Substitutions in an antibody Fv modelled against a Stenotrophomonas maltophilia DUF4189 protein

The surface covered by the binder comprised one face of a helix, the loop that follows it, and neighbouring strand and loop segments of the DUF4189 domain-containing protein from Stenotrophomonas maltophilia. However reasonable they may seem, the structures and binding effects described here were all computed, not measured.

Target sequence: MSTGVWQRRWGAIAQDVSPREPGSYRPRGAAVSQKSKRVARSLAVDACRSDGGQKCEVWIAFRDQCVAIADPVGTLAPGATSVVRTAGSEVLARSGATRECREKLGQACEIAYSGCSLP

Starting Fv sequence: VH: QVQLKQSGAELVRPGASVKLSCKASGYDFEVHALNWLKKRPGQGLEWIARISPIFNSRYYNENFKDKATLTAEKSSSNVYMQLSSLTSEDSAVYFCARNFVSREDGPYFGLDVWGTGTTVTVSS VL: DIVMTQSQKFMSTSGGDRVSITCKTSQNRGNRVAWFQQKPGQSPKLLIYSTSKRHTGVSDRFTGSGSGTEFIFTISYAQSEDLADYFCHQRYGPYITFGAGTKLELK

Predicted starting complex, target first:
């Protein structure tokens, strides 16, 4: 009660949810190591808008974890989308996102972003 | 408060390369994408490229894909642009500028904070 | 590329008059056009965004209007500090283009 400790352990990813042509660029934003969920979400949306997003919405919020986004590479199959994964380490988040992206889409994928919100 | 500090003037030979820097301060470096622009006397502004520091994603004007390379150093809040194979047509003032974000109006942005510019002179 | 055309390369003012600058776009941009001012030896300054919205600190003497493919920037009462280059600007995704500019000069 006499003392409190602020932890910067929240993160969020936002993306533009506006309709887009298949294969076109989709703006995104990220924030990590924030004191609260609300701040993380707000900063992620701001970053998405700065990236050119028209209708930015939080895609995922996370705490005490790392996150990675994998993008499909090359000619896109119909319905191809990016994959986001969280894990206890950046290595695991990256490998998990890449694997899920390749399995789900049946094509090459690469990491577009990774970051951590750890205590 | 919010500012973009650019590296100093460069005098270079044709065929050489130059690396310009843009250091951000006073705001969350990762939130705002940074752009590089070219201004030659008597001509309008040309957009060269953009980098998002969070994603290290880069988008180039087709006319500059073989000329410019952007990188970011998050730890120092620096963005760099390397210009290669310089010719007299590369002599210009180069600006960095960040995307403006307005929550009320959505994504309709200008470039709200500009660096002071870096003059590059290519002389034979 | 989305081409932005400012048909007036130069305009003159003797002060106190209304100045209007037109920008045409090669594709419909809705209201997604901005206007910049650049004085000699200075960096550009954002004046108007989303066609008609003034950026913070910008005088109400500066206004913008238009839609679709034609946009107009207006200075109500031109003053000596308004002598500058004026550029229209648009952004589509990450890609940016500018008009060639209109130079406002003293008559």
């Amino acid at each position: 009660m006499s003392t409190g400790v602020w932890q910067r352990r929240w993160g969020a990813i936002a993306q533009d949810v506006s309709p887009r042509e298949p294969g076109s660029y989709r703006p995104r934003g990220a924030a990590v190591s924030q004191k609260s969920k609300r701040v993380a979400r707000s900063l992620a949306v701001d970053a998405c808008r700065s990236d050119g997003g028209q209708k930015c919405e939080v895609w995922i919020a996370f705490r005490d974890q790392c996150v990675a986004i994998a993008d499909p590479v090359g000619t896109l199959a119909p319905g191809a989308t990016s994959v986001v994964r969280t894990a206890g380490s950046e290595v695991l988040a990256r490998s998990g996102a890449t694997r899920e992206c390749r399995e789900k889409l049946g094509q090459a994928c690469e990491i577009a972003y990774s970051g951590c919100s750890l205590p | 408060q919010v500012q973009l500090k650019q590296s100093g003037a460069e005098l270079v030979r044709p065929g050489a390369s130059v690396k310009l820097s843009c250091k951000a301060s006073g705001y969350d470096f990762e939130v705002h994408a940074l752009n590089w622009l070219k201004k030659r006397p008597g001509q309008g502004l040309e957009w060269i490229a953009r980098i998002s520091p969070i994603f290290n994603s880069r988008y180039y004007n087709e006319n500059f894909k073989d000329k410019a390379t952007l990188t970011a150093e998050k730890s120092s809040s620096n963005v760099y642009m390397q210009l290669s194979s310089l010719t007299s047509e590369d002599s210009a003032v180069y600006f960095c500028a960040r995307n403006f974000v307005s929550r009320e109006d959505g994504p309709y942005f200008g470039l709200d904070v500009w660096g002071t510019g870096t003059t590059v002179t290519v002389s034979s | 590329d989305i081409v932005m055309t400012q048909s007036q390369k130069f305009m003159s003012t003797s002060g106190g008059d209304r100045v209007s600058i037109t920008c045409k776009t090669s594709q419909n941009r809705g209201n997604r056009v901005a206007w910049f001012q650049q004085k000699p030896g200075q960096s550009p300054k954002l004046l108007i965004y989303s066609t008609s919205k003034r950026h913070t600190g910008v005088s109400d003497r500066f206004t913008g209007s238009g839609s679709g493919t034609e946009f107009i920037f207006t200075i109500s009462y031109a003053q000596s500090e308004d002598l500058a280059d004026y550029f229209c600007h648009q952004r589509y995704g990450p890609y940016i283009t500018f008009g060639a500019g209109t130079k406002l000069e003293l008559k």

Antibody residues are marked HC (heavy chain) or LC (light chain) and numbered sequentially along each chain, not by an antibody scheme; unmarked residues belong to the target. Each variant was built on and compared with the baseline, the best design up to that point.

Variant 1, HC F55M in CDR-H2, was predicted to bind more tightly than the starting Fv and became the baseline. The starting Fv could not be placed reliably on the target, whereas HC Met55 lay against the strand residues Arg28, Gly29 and Tyr113. A flexible methionine may have fitted this patch more readily than a rigid ring.

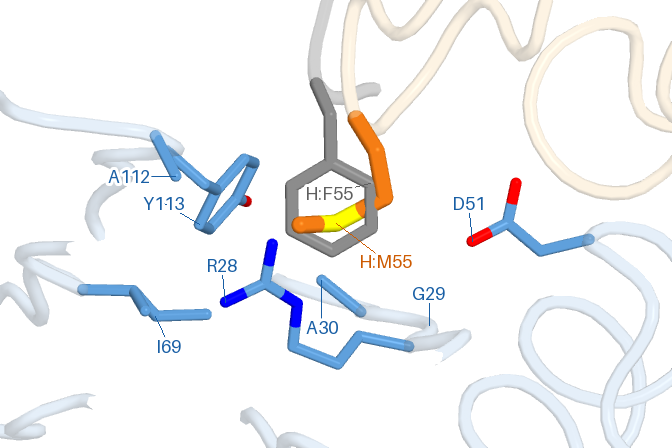
HC F55M is shown near target Arg28, Gly29 and Tyr113, with the old side chain in gray, the new one in orange and target residues in blue. These views use one predicted model apiece and draw its polar contacts as dashes; a bond that most other predictions lack is treated as absent in the text.

Variant 2 carried the adjacent substitution HC I54V, which came out ahead in the prediction and was kept. Valine touched Ala30 and Tyr113 just as isoleucine had, while HC Met55 lost its contact with Gly29. The smaller side chain may have sat more comfortably, but the contacts did not explain the gain.

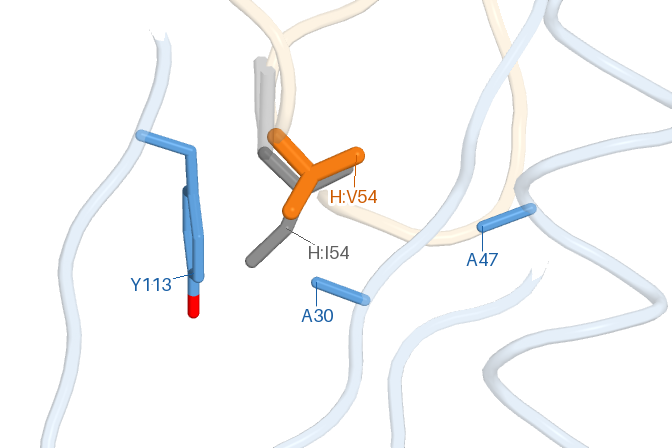
HC I54V is shown with target Ala30, Ala47 and Tyr113.

Variant 3 combined HC N99D, HC R103K and LC K53N and was strongly disfavored by the calculation. In the baseline's CDR-H3, HC Asn99 hydrogen-bonded to the backbone of Ser50, and HC Arg103 held the helix through a hydrogen bond to Ser42 and a salt bridge with Asp46. LC Lys53 had no consistent contact. The variant had no dependable binding mode, perhaps because those helix contacts were disturbed, although no single substitution could be blamed.

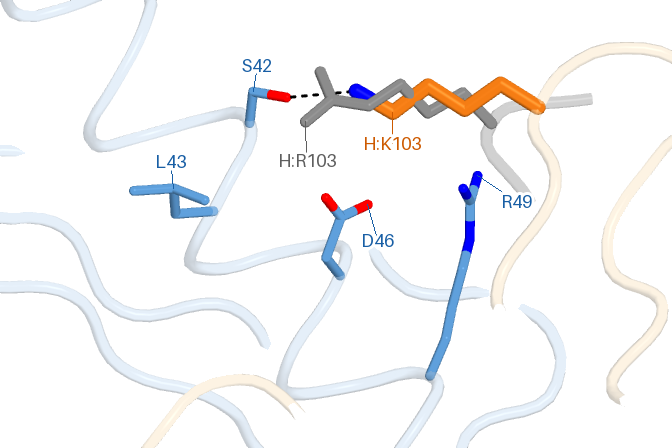
HC R103K is shown with target Ser42, Leu43, Asp46 and Arg49.

With HC N99E alone, variant 4 was predicted to bind much more weakly. The substitution removed the amide that had bonded to the Ser50 backbone, and no reliable complex was obtained. A longer, negatively charged side chain was probably ill suited to a site near the acidic Asp51.

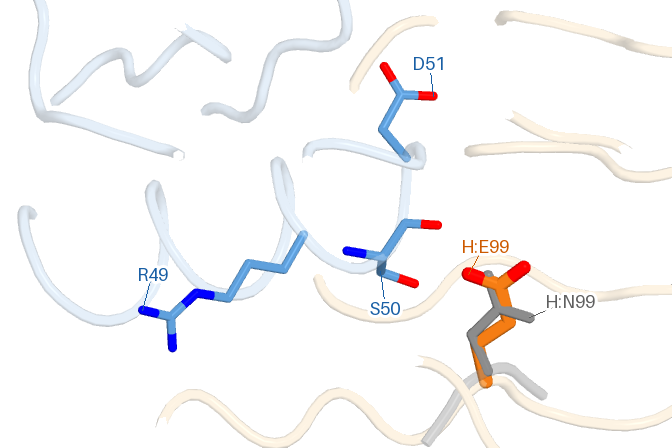
HC N99E is overlaid on the baseline pose beside target Arg49, Ser50 and Asp51.

Variant 5, with HC A33N, HC V54I, HC N99I and HC S102D, came out behind in the prediction. In CDR-H1, HC Asn33 kept alanine's backbone hydrogen bond to Ser50 and added bonds to Asp51 and the Ser50 backbone. However, HC Ile54 lacked valine's contact with Tyr113, HC Ile99 touched Ser50 without bonding to it, and HC Asp102 lost serine's backbone bond to Arg49. Other contacts shifted too, and the losses may together have outweighed the gains.

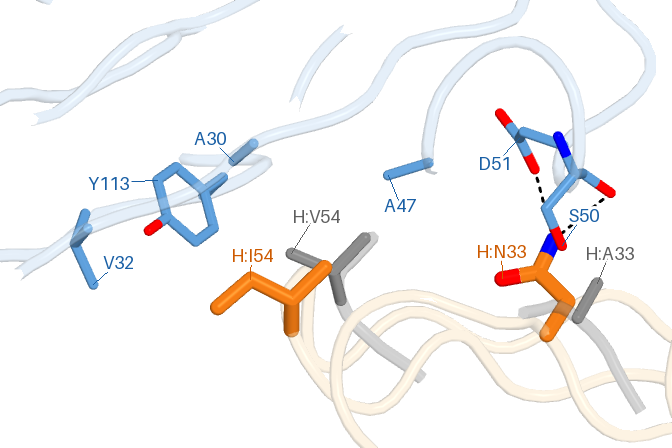
HC V54I and HC A33N are shown with target Ala30, Ser50, Asp51 and Tyr113.

Variant 6 introduced HC A33N, HC N99V, HC F100L and HC P107G; it was strongly favored by the calculation and became the baseline. HC Asn33 again bonded to Asp51, while HC Ser57 ceased to do so. HC Val99 rested against Ser50, whose backbone now bonded to LC Arg91 in place of HC Asn99. HC position 100 made no steady contact before or after, and HC Gly107 only grazed Gln54. Since variant 5 had also gained the HC Asn33 and LC Arg91 bonds, these alone did not account for the result. A compact valine and a more flexible CDR-H3 may have helped, but the credit belonged to the set.

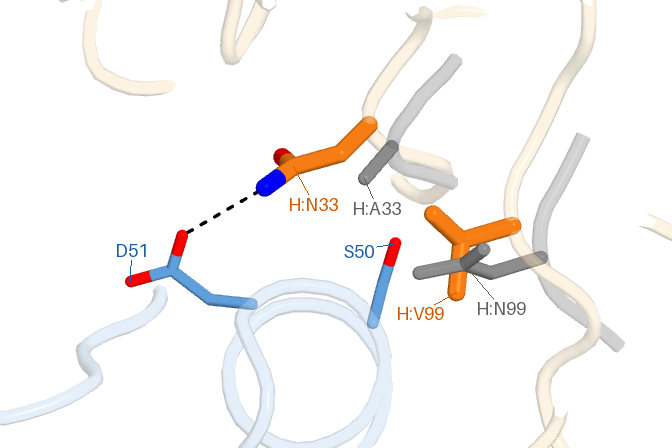
HC A33N and HC N99V are shown with target Ser50 and Asp51.

Variant 7, LC R91Y in CDR-L3, came out about level in the prediction and was not adopted. Where arginine had bonded only to the Ser50 backbone, tyrosine lay along Ser50, Asp51 and Gly52 and bonded to the backbone of all three. LC Arg29 also gained a salt bridge with Glu21, while HC Val31 lost a backbone bond to Ser50. More extensive contact thus did not mean tighter predicted binding.

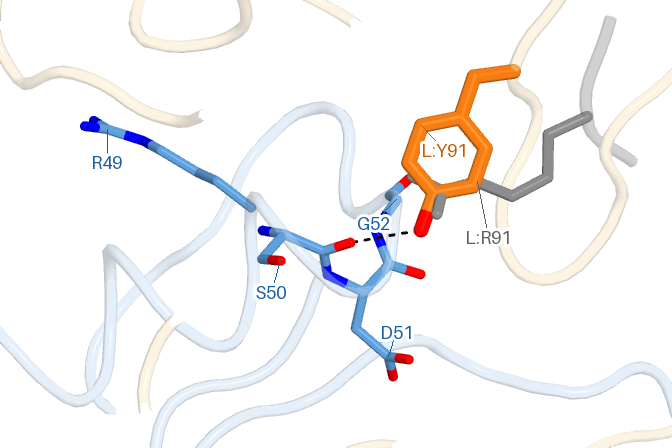
LC R91Y is shown with target Arg49, Ser50, Asp51 and Gly52.

Variant 8 carried HC M55G, HC Y59F, LC R32Y and LC G93F and fell far behind in the prediction. In the baseline, HC Met55 covered Gly29 and Tyr113, HC Tyr59 leaned on Tyr25, and LC Arg32 and LC Gly93 brushed Gln54 and Tyr25, respectively. The variant could not be positioned with confidence. Removing the methionine side chain was a plausible cause, as was crowding by the new LC rings.

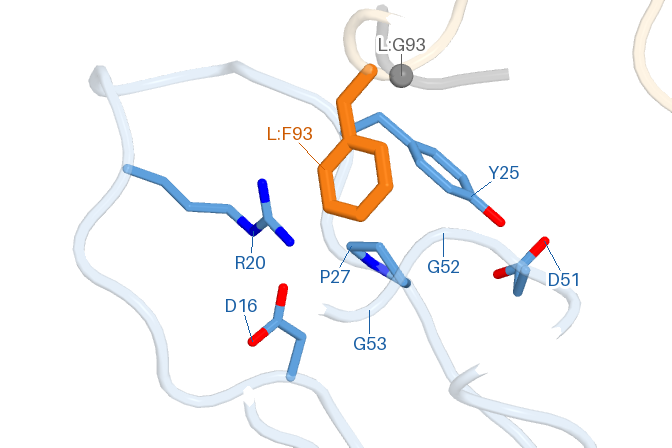
LC G93F is overlaid on the baseline pose near target Tyr25, Pro27, Asp51 and Gly52.

Variant 9, comprising HC N33R, HC M55W, HC G106L and HC G107N, was predicted to bind far more weakly. The Fv adopted a different pose. HC Arg33 left Ser50 and Asp51 for a salt bridge with Glu110, and HC Trp55 lay against Glu110 and Ile111. Both glycines had grazed Gln54; now HC Leu106 occupied the strand patch formerly held by CDR-H2, and HC Asn107 had no steady partner. The larger side chains may not have fitted the earlier arrangement.

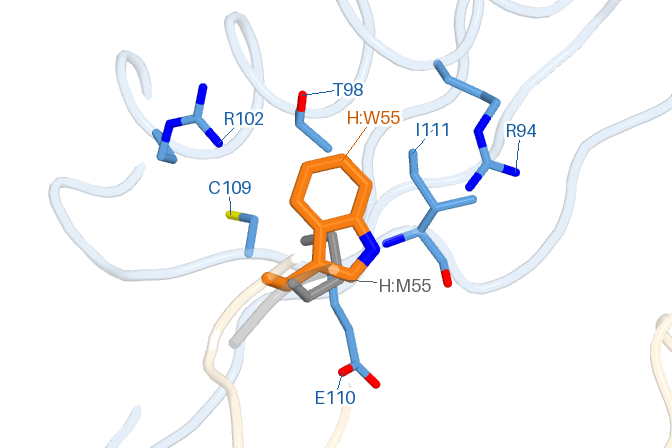
HC M55W is shown near target Cys109, Glu110 and Ile111, with the baseline Fv overlaid on the variant's pose.

The single substitution in variant 10, HC N33D, was heavily disfavored by the calculation, and no reliable pose emerged. Aspartate resembles asparagine in shape but lacks its hydrogen-bond donor, so the change probably replaced the bond to Asp51 with repulsion between like charges.

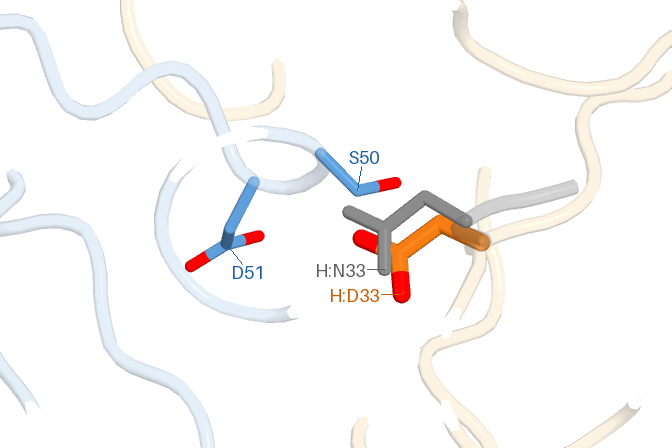
HC N33D is overlaid on the baseline pose beside target Ser50 and Asp51.

Variant 11 brought together HC Y59N, HC G107D and LC I96S, was predicted to bind more tightly, and replaced the baseline. HC Asn59 only skimmed Tyr25, against which tyrosine had packed, HC Asp107 gave up a faint contact with Gln54, and LC position 96 remained without a steady partner. HC Met55 regained its contact with Arg28. The substituted residues' own contacts did not explain the improvement, which may have been indirect.

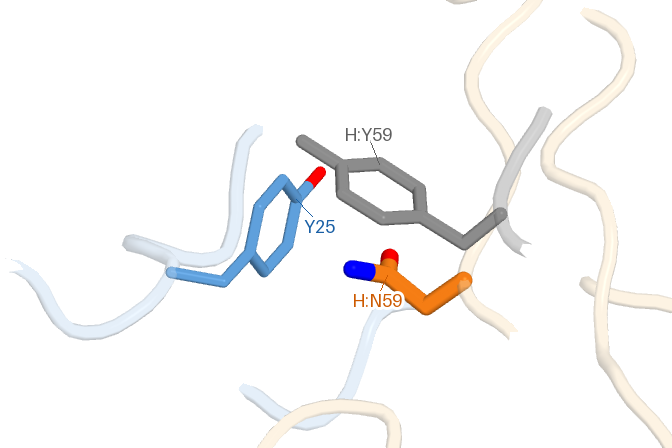
HC Y59N is shown with target Tyr25.

Variant 12, with HC V31L, LC R91H, LC G93L and LC Y95L, was disfavored by the calculation. HC Leu31 touched Leu43 where valine had touched Asp46, and LC His91 lost arginine's bond to the Ser50 backbone. LC Leu93 pressed against Tyr25, Pro27 and Gly52, where glycine had made only light contact, and LC position 95 stayed disengaged. HC Arg50 also lost its hydrogen bond to Tyr25. The added packing and new backbone bonds elsewhere apparently did not compensate.

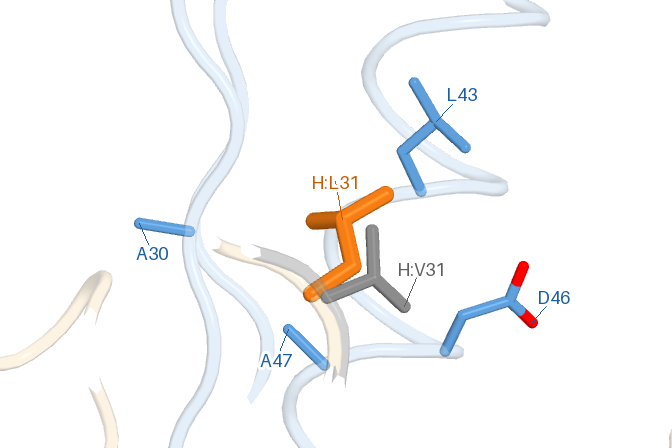
HC V31L is shown with target Ala30, Leu43, Asp46 and Ala47.

In variant 13, HC N33Y came out far behind in the prediction. Asparagine had nestled against Ser50 while bonding to Asp51, whereas the tyrosine variant had no well-defined placement. The ring was probably too large for this site at the end of the helix.

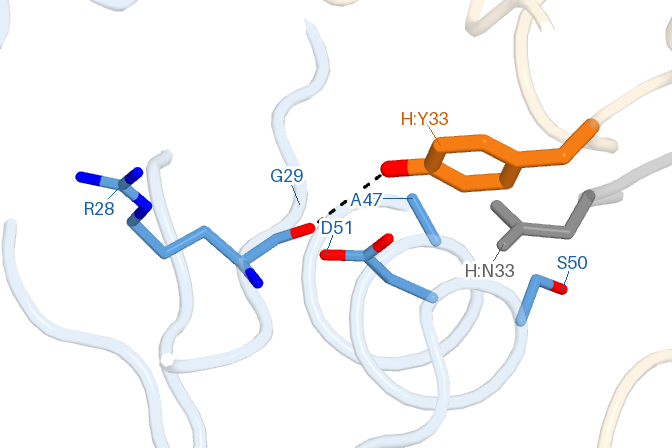
HC N33Y is overlaid on the baseline pose near target Ala47, Ser50 and Asp51.

Variant 14 combined HC V54I, HC G106K and LC R91Y and was predicted to bind much more weakly. HC Ile54 reached Tyr113 as well as Ala30, HC Lys106 grazed Arg49 instead of Gly53 and Gln54, and LC Tyr91 lost the Ser50 backbone bond without making the contacts seen in variant 7. Reversing variant 2 and bringing lysine near the positively charged Arg49 may both have contributed, but the contacts did not explain so large a drop.

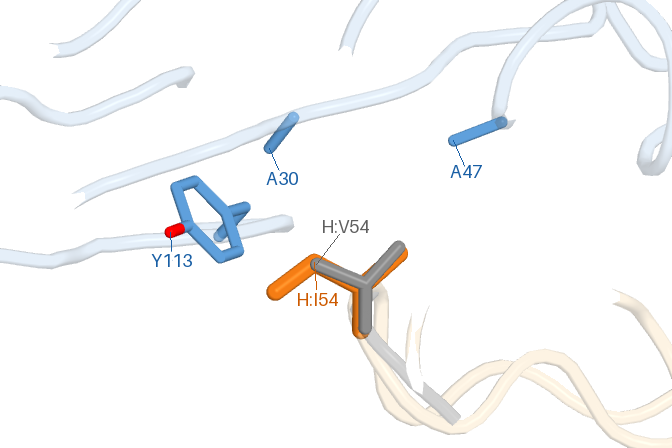
HC V54I is shown with target Ala30, Ala47 and Tyr113.

The best design overall was variant 11, which had a confidently modelled interface and was predicted to bind far more tightly than the starting Fv. It differed from the start by HC A33N, HC I54V, HC F55M, HC Y59N, HC N99V, HC F100L, HC P107D and LC I96S.

Final Fv sequence: VH: QVQLKQSGAELVRPGASVKLSCKASGYDFEVHNLNWLKKRPGQGLEWIARISPVMNSRNYNENFKDKATLTAEKSSSNVYMQLSSLTSEDSAVYFCARVLVSREDGDYFGLDVWGTGTTVTVSS VL: DIVMTQSQKFMSTSGGDRVSITCKTSQNRGNRVAWFQQKPGQSPKLLIYSTSKRHTGVSDRFTGSGSGTEFIFTISYAQSEDLADYFCHQRYGPYSTFGAGTKLELK

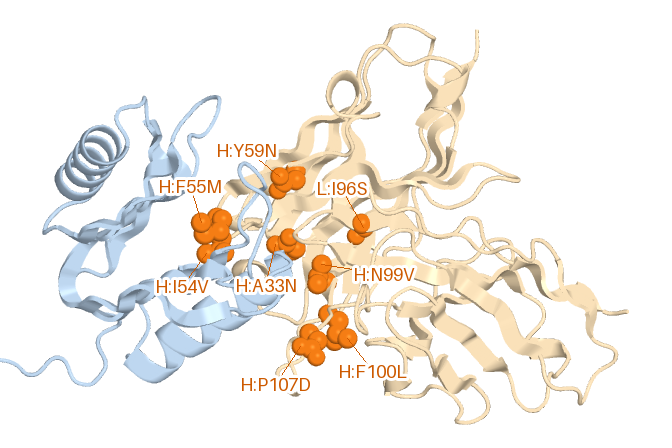
The whole final complex is shown with the target in pale blue, the Fv in pale orange and side chains that differ from the start as orange spheres.

Taken together, the predictions favored a binder that surrounded Ser50 and Asp51 at the end of the helix. This involved a small neutral amide at HC 33, compact nonpolar side chains at HC 99 and HC 101, a salt bridge from HC Arg50 to Asp51, and a bond to the Ser50 backbone from LC Arg91. Further along the helix, HC Val31 and HC Arg103 engaged Asp46, although neither was tested alone. On the strand patch of Arg28, Gly29, Ala30 and Tyr113, the calculation preferred moderately sized hydrophobic residues: valine over isoleucine at HC 54, and methionine over phenylalanine at HC 55. LC Arg32 and LC Pro94 completed the interface against Gln54 and Tyr25. The predictions argued most clearly against acidic side chains at HC 33 or HC 99 and against bulk at HC 33, and, with less certainty because other substitutions came with them, against glycine or tryptophan at HC 55.